Design review of a minibinder against a Triticinae Myb-like domain protein

The target was a Myb-like domain-containing protein from Triticinae, and the sequence used may be a single domain of it: MDIGHANIGDIHLQWTEEDNLCLVNAWLNVPTDFVIGNENTARDFWNQVAEEYNANTADNRRRQPIQIKRRWSKMSSEILLFDGMWRRVDDAFTATGQYNQDLVSKSLEMYRLEQNQSFKFLNMWMFI

The starting design was a 74-residue minibinder: MRKRSKNMLKMAVVSAVEDYYSKGSQDEESYNELVEVLREIFKDFGLEDIQEEIVKKKLTAEEILELLNEYLKQ

Computed backbone of the complex, before any changes:
């Protein structure tokens, strides 16, 4: 790969699906203390998530806590949006008696139409 | 409730709390918005008994989070 454009600073370690699942698992396994106004607890939480993620990934794929938090923020936002669509579809189909297997496919189509892109985190949503 | 539903509930609540802390100021308006979002999350996840308790008792964000933590331990 020609990297003659090195000073543009846009070469980044890409998040693979395995990395994403590793992050989800790390997030789910670190205890959360919801204390309003306690900045130290929030900072400690993301340090712990990063530590758990880095313990379960290759040395050359390690991430800083800020990278972990930023990626989680993006993934969780999109997953929650999809989950809301799935809940709307499920509610409508429960009223008509339709089955769950069709619900995910319809929710993926709804997401694609409303967001103008395919939902990228289905495996994470299903793991959660 | 299935474990996956509890994980999704946890995710929604943590996201709301982090949005509140991410603002430049934690003023009264922002706090009240957090409380309303938390109430709506419980309703959206079909926990209407808990949501009604939150509204009836006018629970603070802290009390709502304590209820969440208790629910997640079940």

The site combined a largely hydrophobic patch, including target Trp27, Leu28, Trp72, Ile79, Leu80 and the terminal Ile128, with a loop carrying Thr32, Ile36 and Gly37. Binder helix 1 made most of the initial contacts. All structures and changes in binding were computed, not measured. Each round made replacements in the parent sequence, meaning the best binder up to that point.

Round 1 tried Met11Tyr in helix 1, where the methionine lay among target Trp27, Trp72, Ser76, Ile79, Leu80 and Ile128. The replacement was predicted to be strongly deleterious. The binder could no longer be placed reliably, perhaps because this pocket could not accommodate a rigid ring with a polar tip.

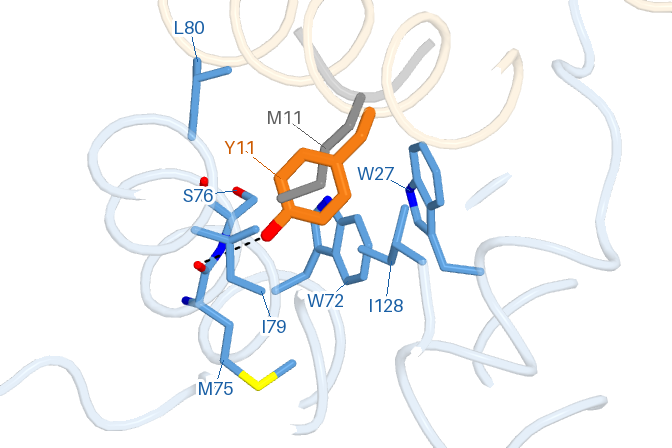
Met11Tyr is shown with the old side chain gray, the new one orange and target residues, including Trp27, Trp72 and Leu80, blue. The close-ups each come from a single predicted structure, whose polar contacts are dashed; a bond that most other predictions lack is treated as absent in the text.

Round 2 changed the same pocket methionine with Met11Phe. This was predicted to be deleterious. Phenylalanine reached the same target residues, but binder Met8 lost contact with target Ile79. Lacking the hydroxyl probably made it less disruptive than tyrosine, though its ring still seemed a poorer fit than a flexible chain.

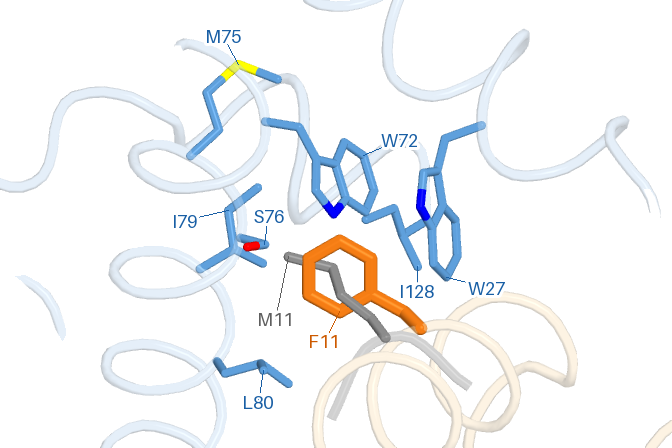
Met11Phe is shown with target Trp27, Trp72, Ile79 and Leu80.

Round 3 combined Asn7Phe + Met11Asp + Asp44Glu. Asn7 had touched target Leu28 and hydrogen-bonded to the Ile128 backbone, Met11 had filled the pocket, and Asp44 in helix 2 had grazed target Arg87. The set was predicted to be deleterious. The binder shifted, putting Phe7 in the pocket, with Asp11 at its margin and Glu44 free. A carboxylate is costly to bury, which may explain the rearrangement.

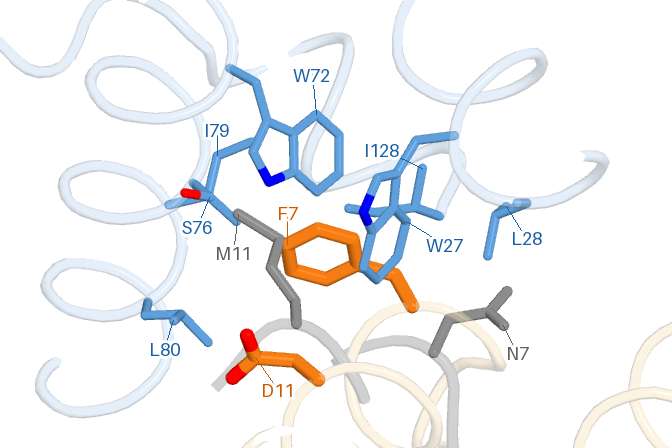
Asn7Phe + Met11Asp is shown with target Trp27, Leu28, Trp72 and Ile128.

Round 4 tried Lys10Val + Met11Leu + Leu65Ala. Beside the pocket methionine, Lys10 had rested against target Trp27 and Thr32, while Leu65 in helix 4 had met target Ile36. The predicted effect was neutral, so the parent sequence stayed. Leu11 retained target Trp27, Trp72, Ser76 and Leu80, and Val10 and Ala65 reached target Phe34. The pocket apparently tolerated another aliphatic residue, although the three effects could have offset one another.

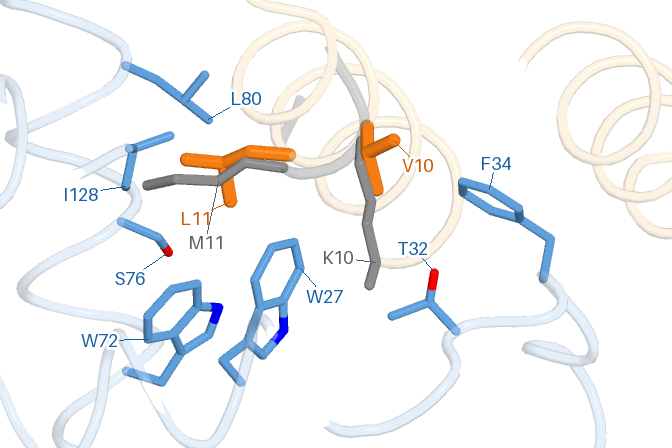
Lys10Val + Met11Leu is shown with target Trp27, Phe34, Trp72 and Leu80.

Round 5 made Lys3Pro + Lys10Gly + Tyr21Gln, all in helix 1. Lys3 had no stable partner, Lys10 had touched target Trp27 and Thr32, and Tyr21 had covered target Ile36 and bonded to the Gly37 backbone. Together they were predicted to be deleterious. None of the new residues held a contact, and proline and glycine may also have loosened the helix.

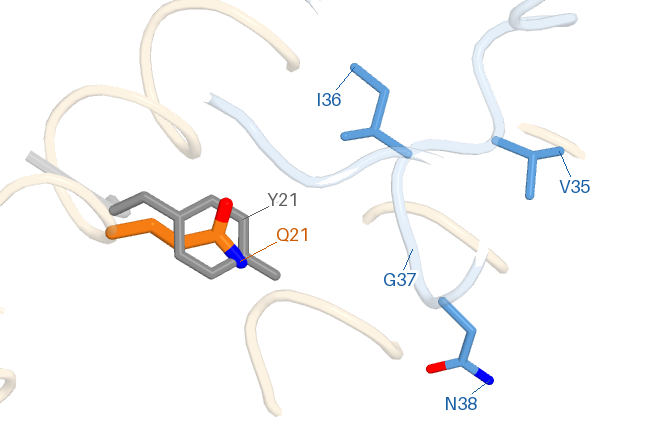
Tyr21Gln is shown beside target Val35, Ile36, Gly37 and Asn38.

Round 6 tested Val17Leu + Glu18Asp + Leu65Tyr. Val17 had made no lasting contact, Glu18 had hydrogen-bonded to target Trp46, and Leu65 had touched target Ile36. The combination was predicted to be neutral and was not kept. Tyr65 lay along the target loop and bonded to the Thr32 backbone, while Leu17 and the shorter Asp18 found no partner. Gain and loss may have cancelled.

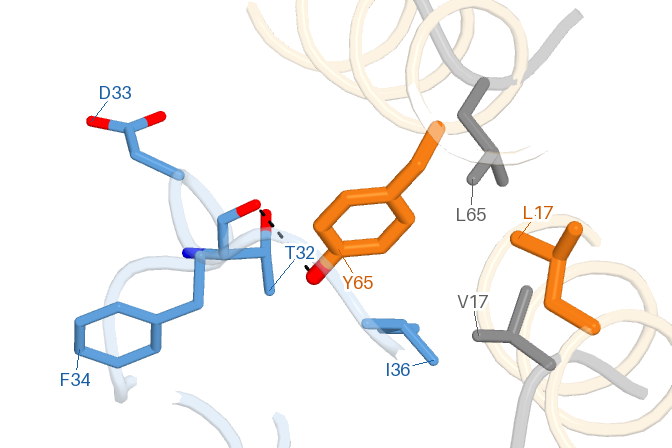
Val17Leu + Leu65Tyr is shown with target Thr32, Asp33, Phe34 and Ile36.

Round 7 introduced Arg4His near the start of helix 1, where the arginine had no regular target contact. It was predicted to be beneficial and entered the parent sequence. His4 had no stable partner either, but binder Arg2 and Ser5 gained hydrogen bonds to the backbones of target Trp125 and Ile128, respectively, while Glu18 lost its bond to target Trp46. The benefit was probably indirect, through how this end of the binder settled.

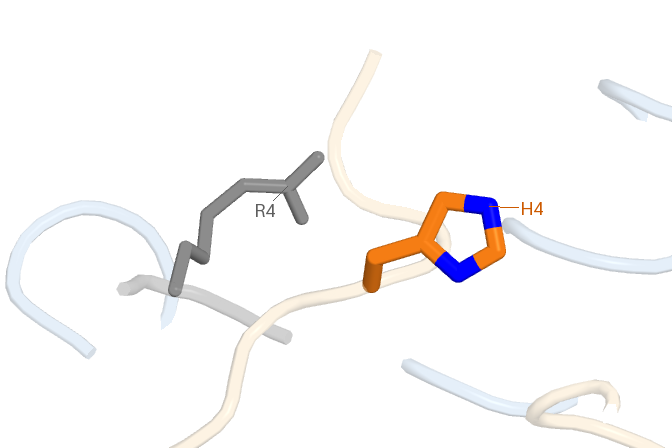
Arg4His is shown with the old binder laid onto the new pose and no target residue near enough to draw.

Round 8 tried Lys3Asp. In the new parent sequence, Lys3 formed salt bridges with target Asp90 and Asp91, and its backbone bonded to target Arg87. Reversing the charge was predicted to be neutral and was not adopted. Asp3 lost these contacts, but binder Arg2 moved to target Leu28 and Phe127 and His4 met target Trp125, possibly compensating.

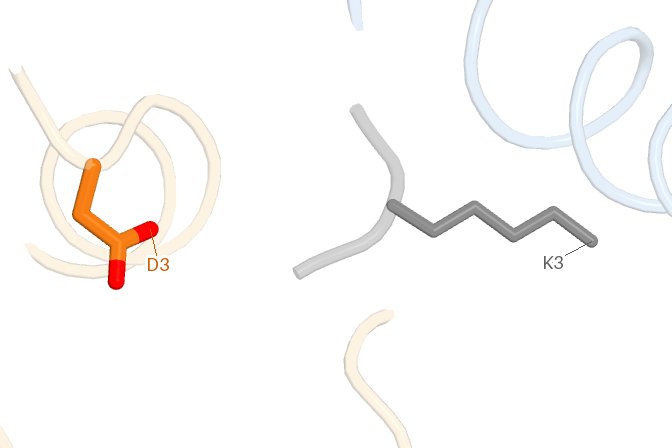
Lys3Asp is shown with the old binder overlaid on the new pose and no target residue in drawing range.

Round 9 made Asn7Ile, at a residue lying against target Leu28 and Ile128. The change was predicted to be deleterious. Isoleucine kept both neighbours, while binder His4 gained bonds to target Asp83 and Trp125 and Arg2 lost its hold on target Trp86 and Trp125. These mixed changes did not clearly explain the result.

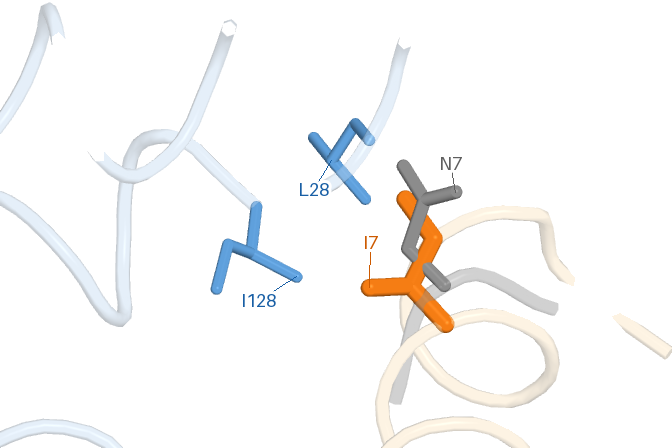
Asn7Ile is shown with target Leu28 and Ile128.

Round 10 combined Arg2Phe + Glu18Tyr + Tyr21Thr. Arg2, in the opening loop, had engaged target Trp86, Arg87 and Trp125, Glu18 had brushed target Trp27, Phe45 and Trp46, and Tyr21 had rested on target Ile36. A strongly deleterious effect was predicted. Tyr18 settled among target Val35, Ala42, Trp46 and Lys69, and Thr21 bonded to the target Val35 backbone, but Phe2 only skimmed target Trp86. Losses at positions 2 and 21 may have outweighed the new packing.

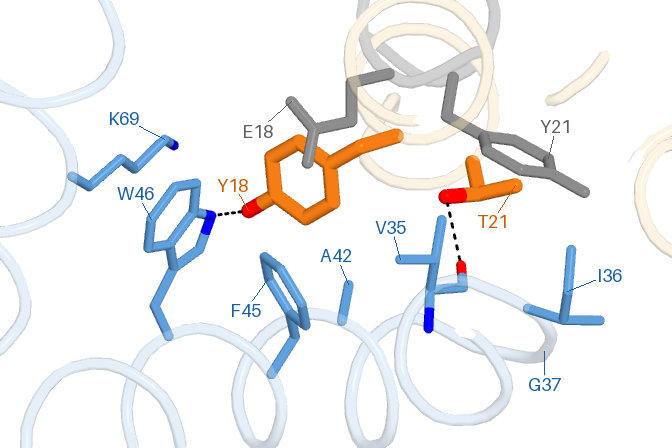
Glu18Tyr + Tyr21Thr is shown with target Val35, Ile36, Ala42, Trp46 and Lys69.

Round 11 tested Lys3Arg + Ser5Gly + Tyr21Arg. Lys3 had paired with target Asp90 and Asp91, Ser5 had bonded to the target Ile128 backbone, and Tyr21 had touched target Ile36. This set was predicted to be deleterious. Arg3 lay against target Trp86, Gly5 held nothing, and Arg21 bonded to the target Val35 backbone. Lost aromatic packing and a more flexible helix were both plausible causes.

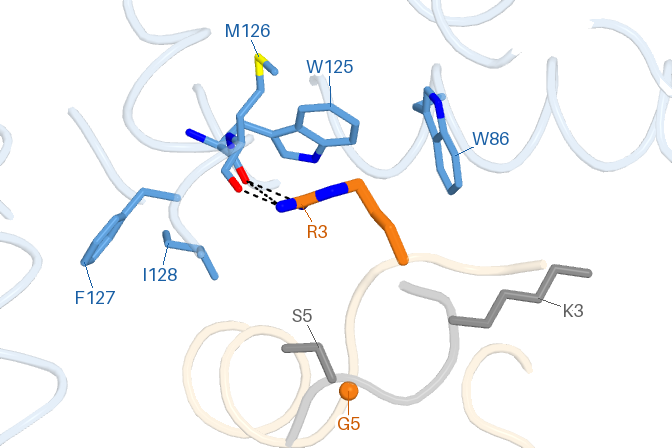
Lys3Arg + Ser5Gly is shown near target Trp86, Trp125 and Ile128, with the old binder laid onto the new pose.

Round 12 made Lys10Arg + Met11Ile + Glu18Met. Lys10 had touched target Trp27 and Thr32 and bonded to the Leu28 backbone, Met11 had occupied the pocket, and Glu18 had only grazed nearby aromatic residues. The three were predicted to be beneficial and were carried forward. In a shifted pose, Arg10 lay on target Trp27, Ile11 took the pocket, and Met18 met target Phe34, Ala42 and Phe45. Binder His4 now bonded to target Asp83 and Trp125, as Arg2 and Ser5 lost their bonds to the target backbone. Methionine probably suited its nonpolar surroundings better than glutamate, but no replacement was tested alone.

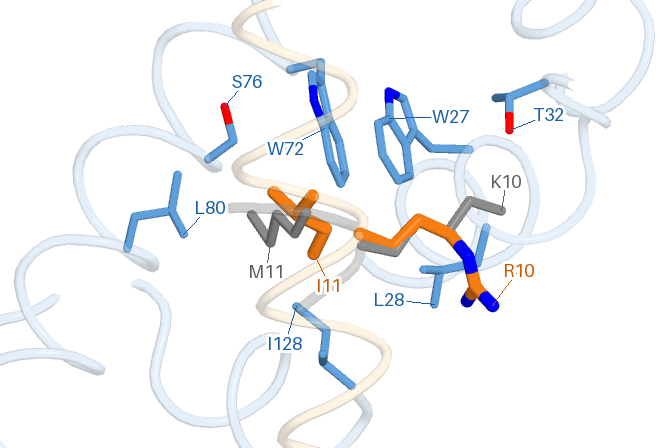
Lys10Arg + Met11Ile is shown with target Trp27, Leu28, Trp72 and Leu80.

Round 13 tried Asn69His in helix 4, where the asparagine just reached target Thr32 and Asp33. It was predicted to be neutral, leaving the parent sequence unchanged. His69 lay against both and hydrogen-bonded to Thr32, but such peripheral bonds may offer little over bonds to water.

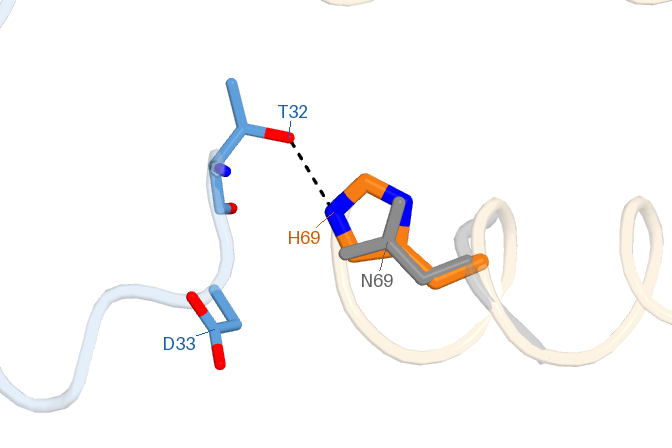
Asn69His is shown with target Thr32 and Asp33.

Round 14 combined Tyr21Phe + Leu65Ile + Asn69Glu. Tyr21 had contacted target Gly37 and Thr41, Leu65 target Phe34, and Asn69 the edge of the same loop. The outcome was predicted to be neutral, and the set was dropped. Phe21 kept target Thr41, Ile65 touched target Thr32 and Phe34, and Glu69 made only glancing contact. The conservative changes at 21 and 65 seemingly preserved enough packing.

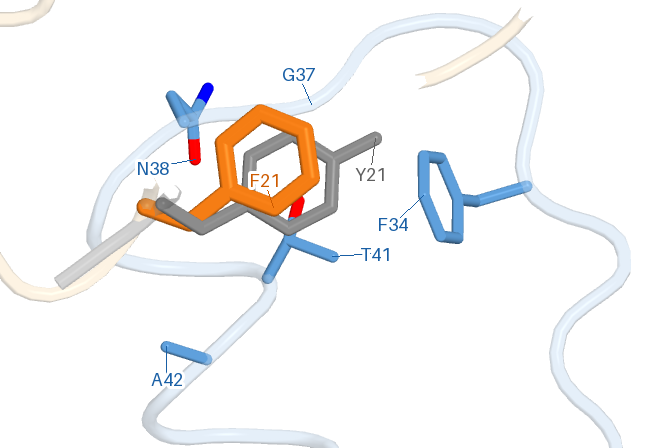
Tyr21Phe is shown with target Phe34, Gly37, Asn38 and Thr41.

Round 15 tested Arg2Gln + Asn7Pro + Glu62Asp. Arg2 by then had no stable partner, and Asn7 touched target Leu28 and bonded to the Ile128 backbone. Glu62 in helix 4 lay against target Phe34 and Ile36 and bonded to the Gly37 backbone. The replacements were predicted to be strongly deleterious. Gln2 and Pro7 scarcely reached the target, Asp62 kept only target Ile36, and His4 lost its bonds to target Asp83 and Trp125. Proline may have distorted helix 1, and aspartate was probably too short to reach target Gly37.

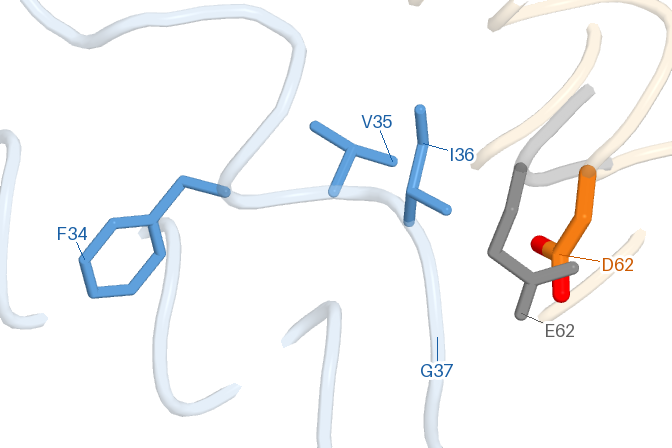
Glu62Asp is shown with target Phe34, Val35, Ile36 and Gly37.

Round 16 made Asn69Ala, at the asparagine that lightly touched target Thr32 and Asp33. This was predicted to be neutral and was not retained. Ala69 had no lasting contact, again suggesting that the position contributed little.

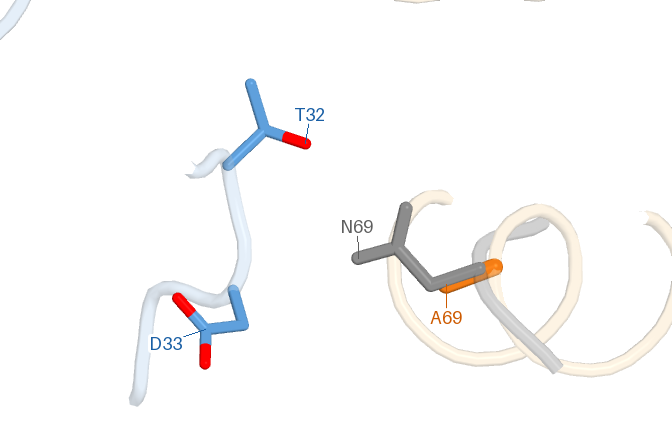
Asn69Ala is shown with target Thr32 and Asp33.

Round 17 tried Arg2Leu + His4Leu + Met8Glu. Arg2 had been free, His4 had bonded to target Asp83 and Trp125, and Met8 had lain against target Ile79, Leu80, Asp83 and Ile128. The predicted effect was strongly deleterious. No dependable model of the complex emerged. Leucine cannot make histidine's side-chain hydrogen bonds, and Glu8 would bring a negative charge to a nonpolar patch beside target Asp83, so either could have been responsible.

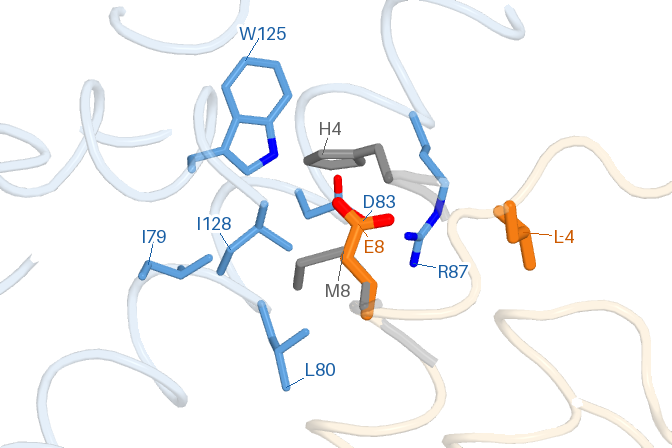
His4Leu + Met8Glu is shown with target Ile79, Leu80, Asp83, Trp125 and Ile128.

Round 18 combined Arg2His + Asn7Arg + Ser15Asn. Arg2 had lacked a partner, Asn7 had touched target Leu28 and bonded to the Ile128 backbone, and Ser15 in helix 1 had skimmed target Trp27 and Trp72. The set was predicted to be beneficial and was kept. Asn15 hydrogen-bonded to target Trp72 and Ser76, Arg7 preserved the bond to target Ile128, and His2 stayed free. Binder Arg10 also gained a bond to the target Leu28 backbone. The longer reach of Asn15 offered a plausible explanation, though its contribution was not isolated.

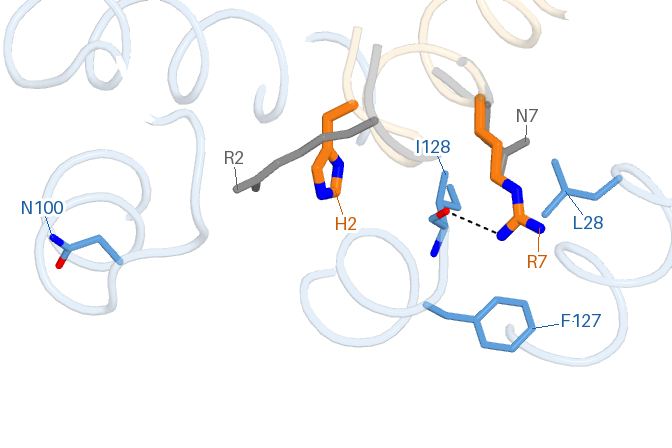
Arg2His + Asn7Arg is shown with target Leu28, Asn100, Phe127 and Ile128.

The best design carried Arg2His + Arg4His + Asn7Arg + Lys10Arg + Met11Ile + Ser15Asn + Glu18Met, together predicted to be strongly beneficial relative to the start. Its interface was modelled with confidence, and its sequence was: MHKHSKRMLRIAVVNAVMDYYSKGSQDEESYNELVEVLREIFKDFGLEDIQEEIVKKKLTAEEILELLNEYLKQ

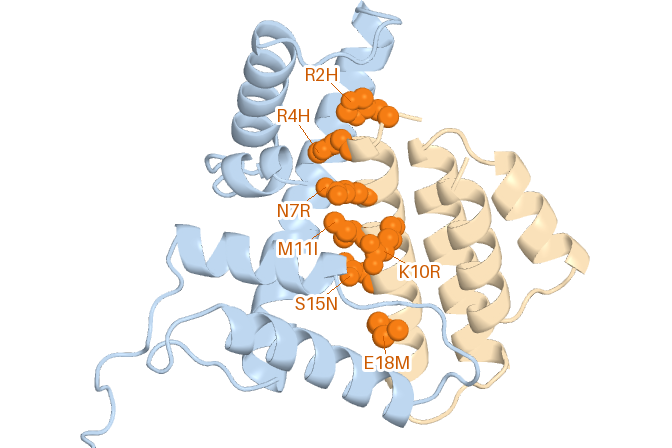
The whole final complex is shown with the target pale blue, the binder pale orange and side chains that differ from the start as orange spheres.

The predictions favored a binder whose first helix presents nonpolar side chains to the patch around target Trp27, Trp72, Leu80 and Ile128: Met8, Ala12, Val14 and an aliphatic residue at 11, with Met18 extending to target Phe34, Ala42 and Phe45. Around this core they favored hydrogen bonds, from His4 to target Asp83 and Trp125, from Asn15 to target Trp72 and Ser76, and from Arg7 and Arg10 to the target backbone. An aromatic residue at binder position 21, Glu62 and Leu65 held the target loop, while position 69 tolerated every replacement tried. Single replacements argued against aromatic rings at 11 and isoleucine at 7. Less certainly, since they came in combinations, the predictions disfavored acidic residues at 8 or 11, proline or glycine in helix 1, shortening Glu62, and losing His4 or the ring at 21.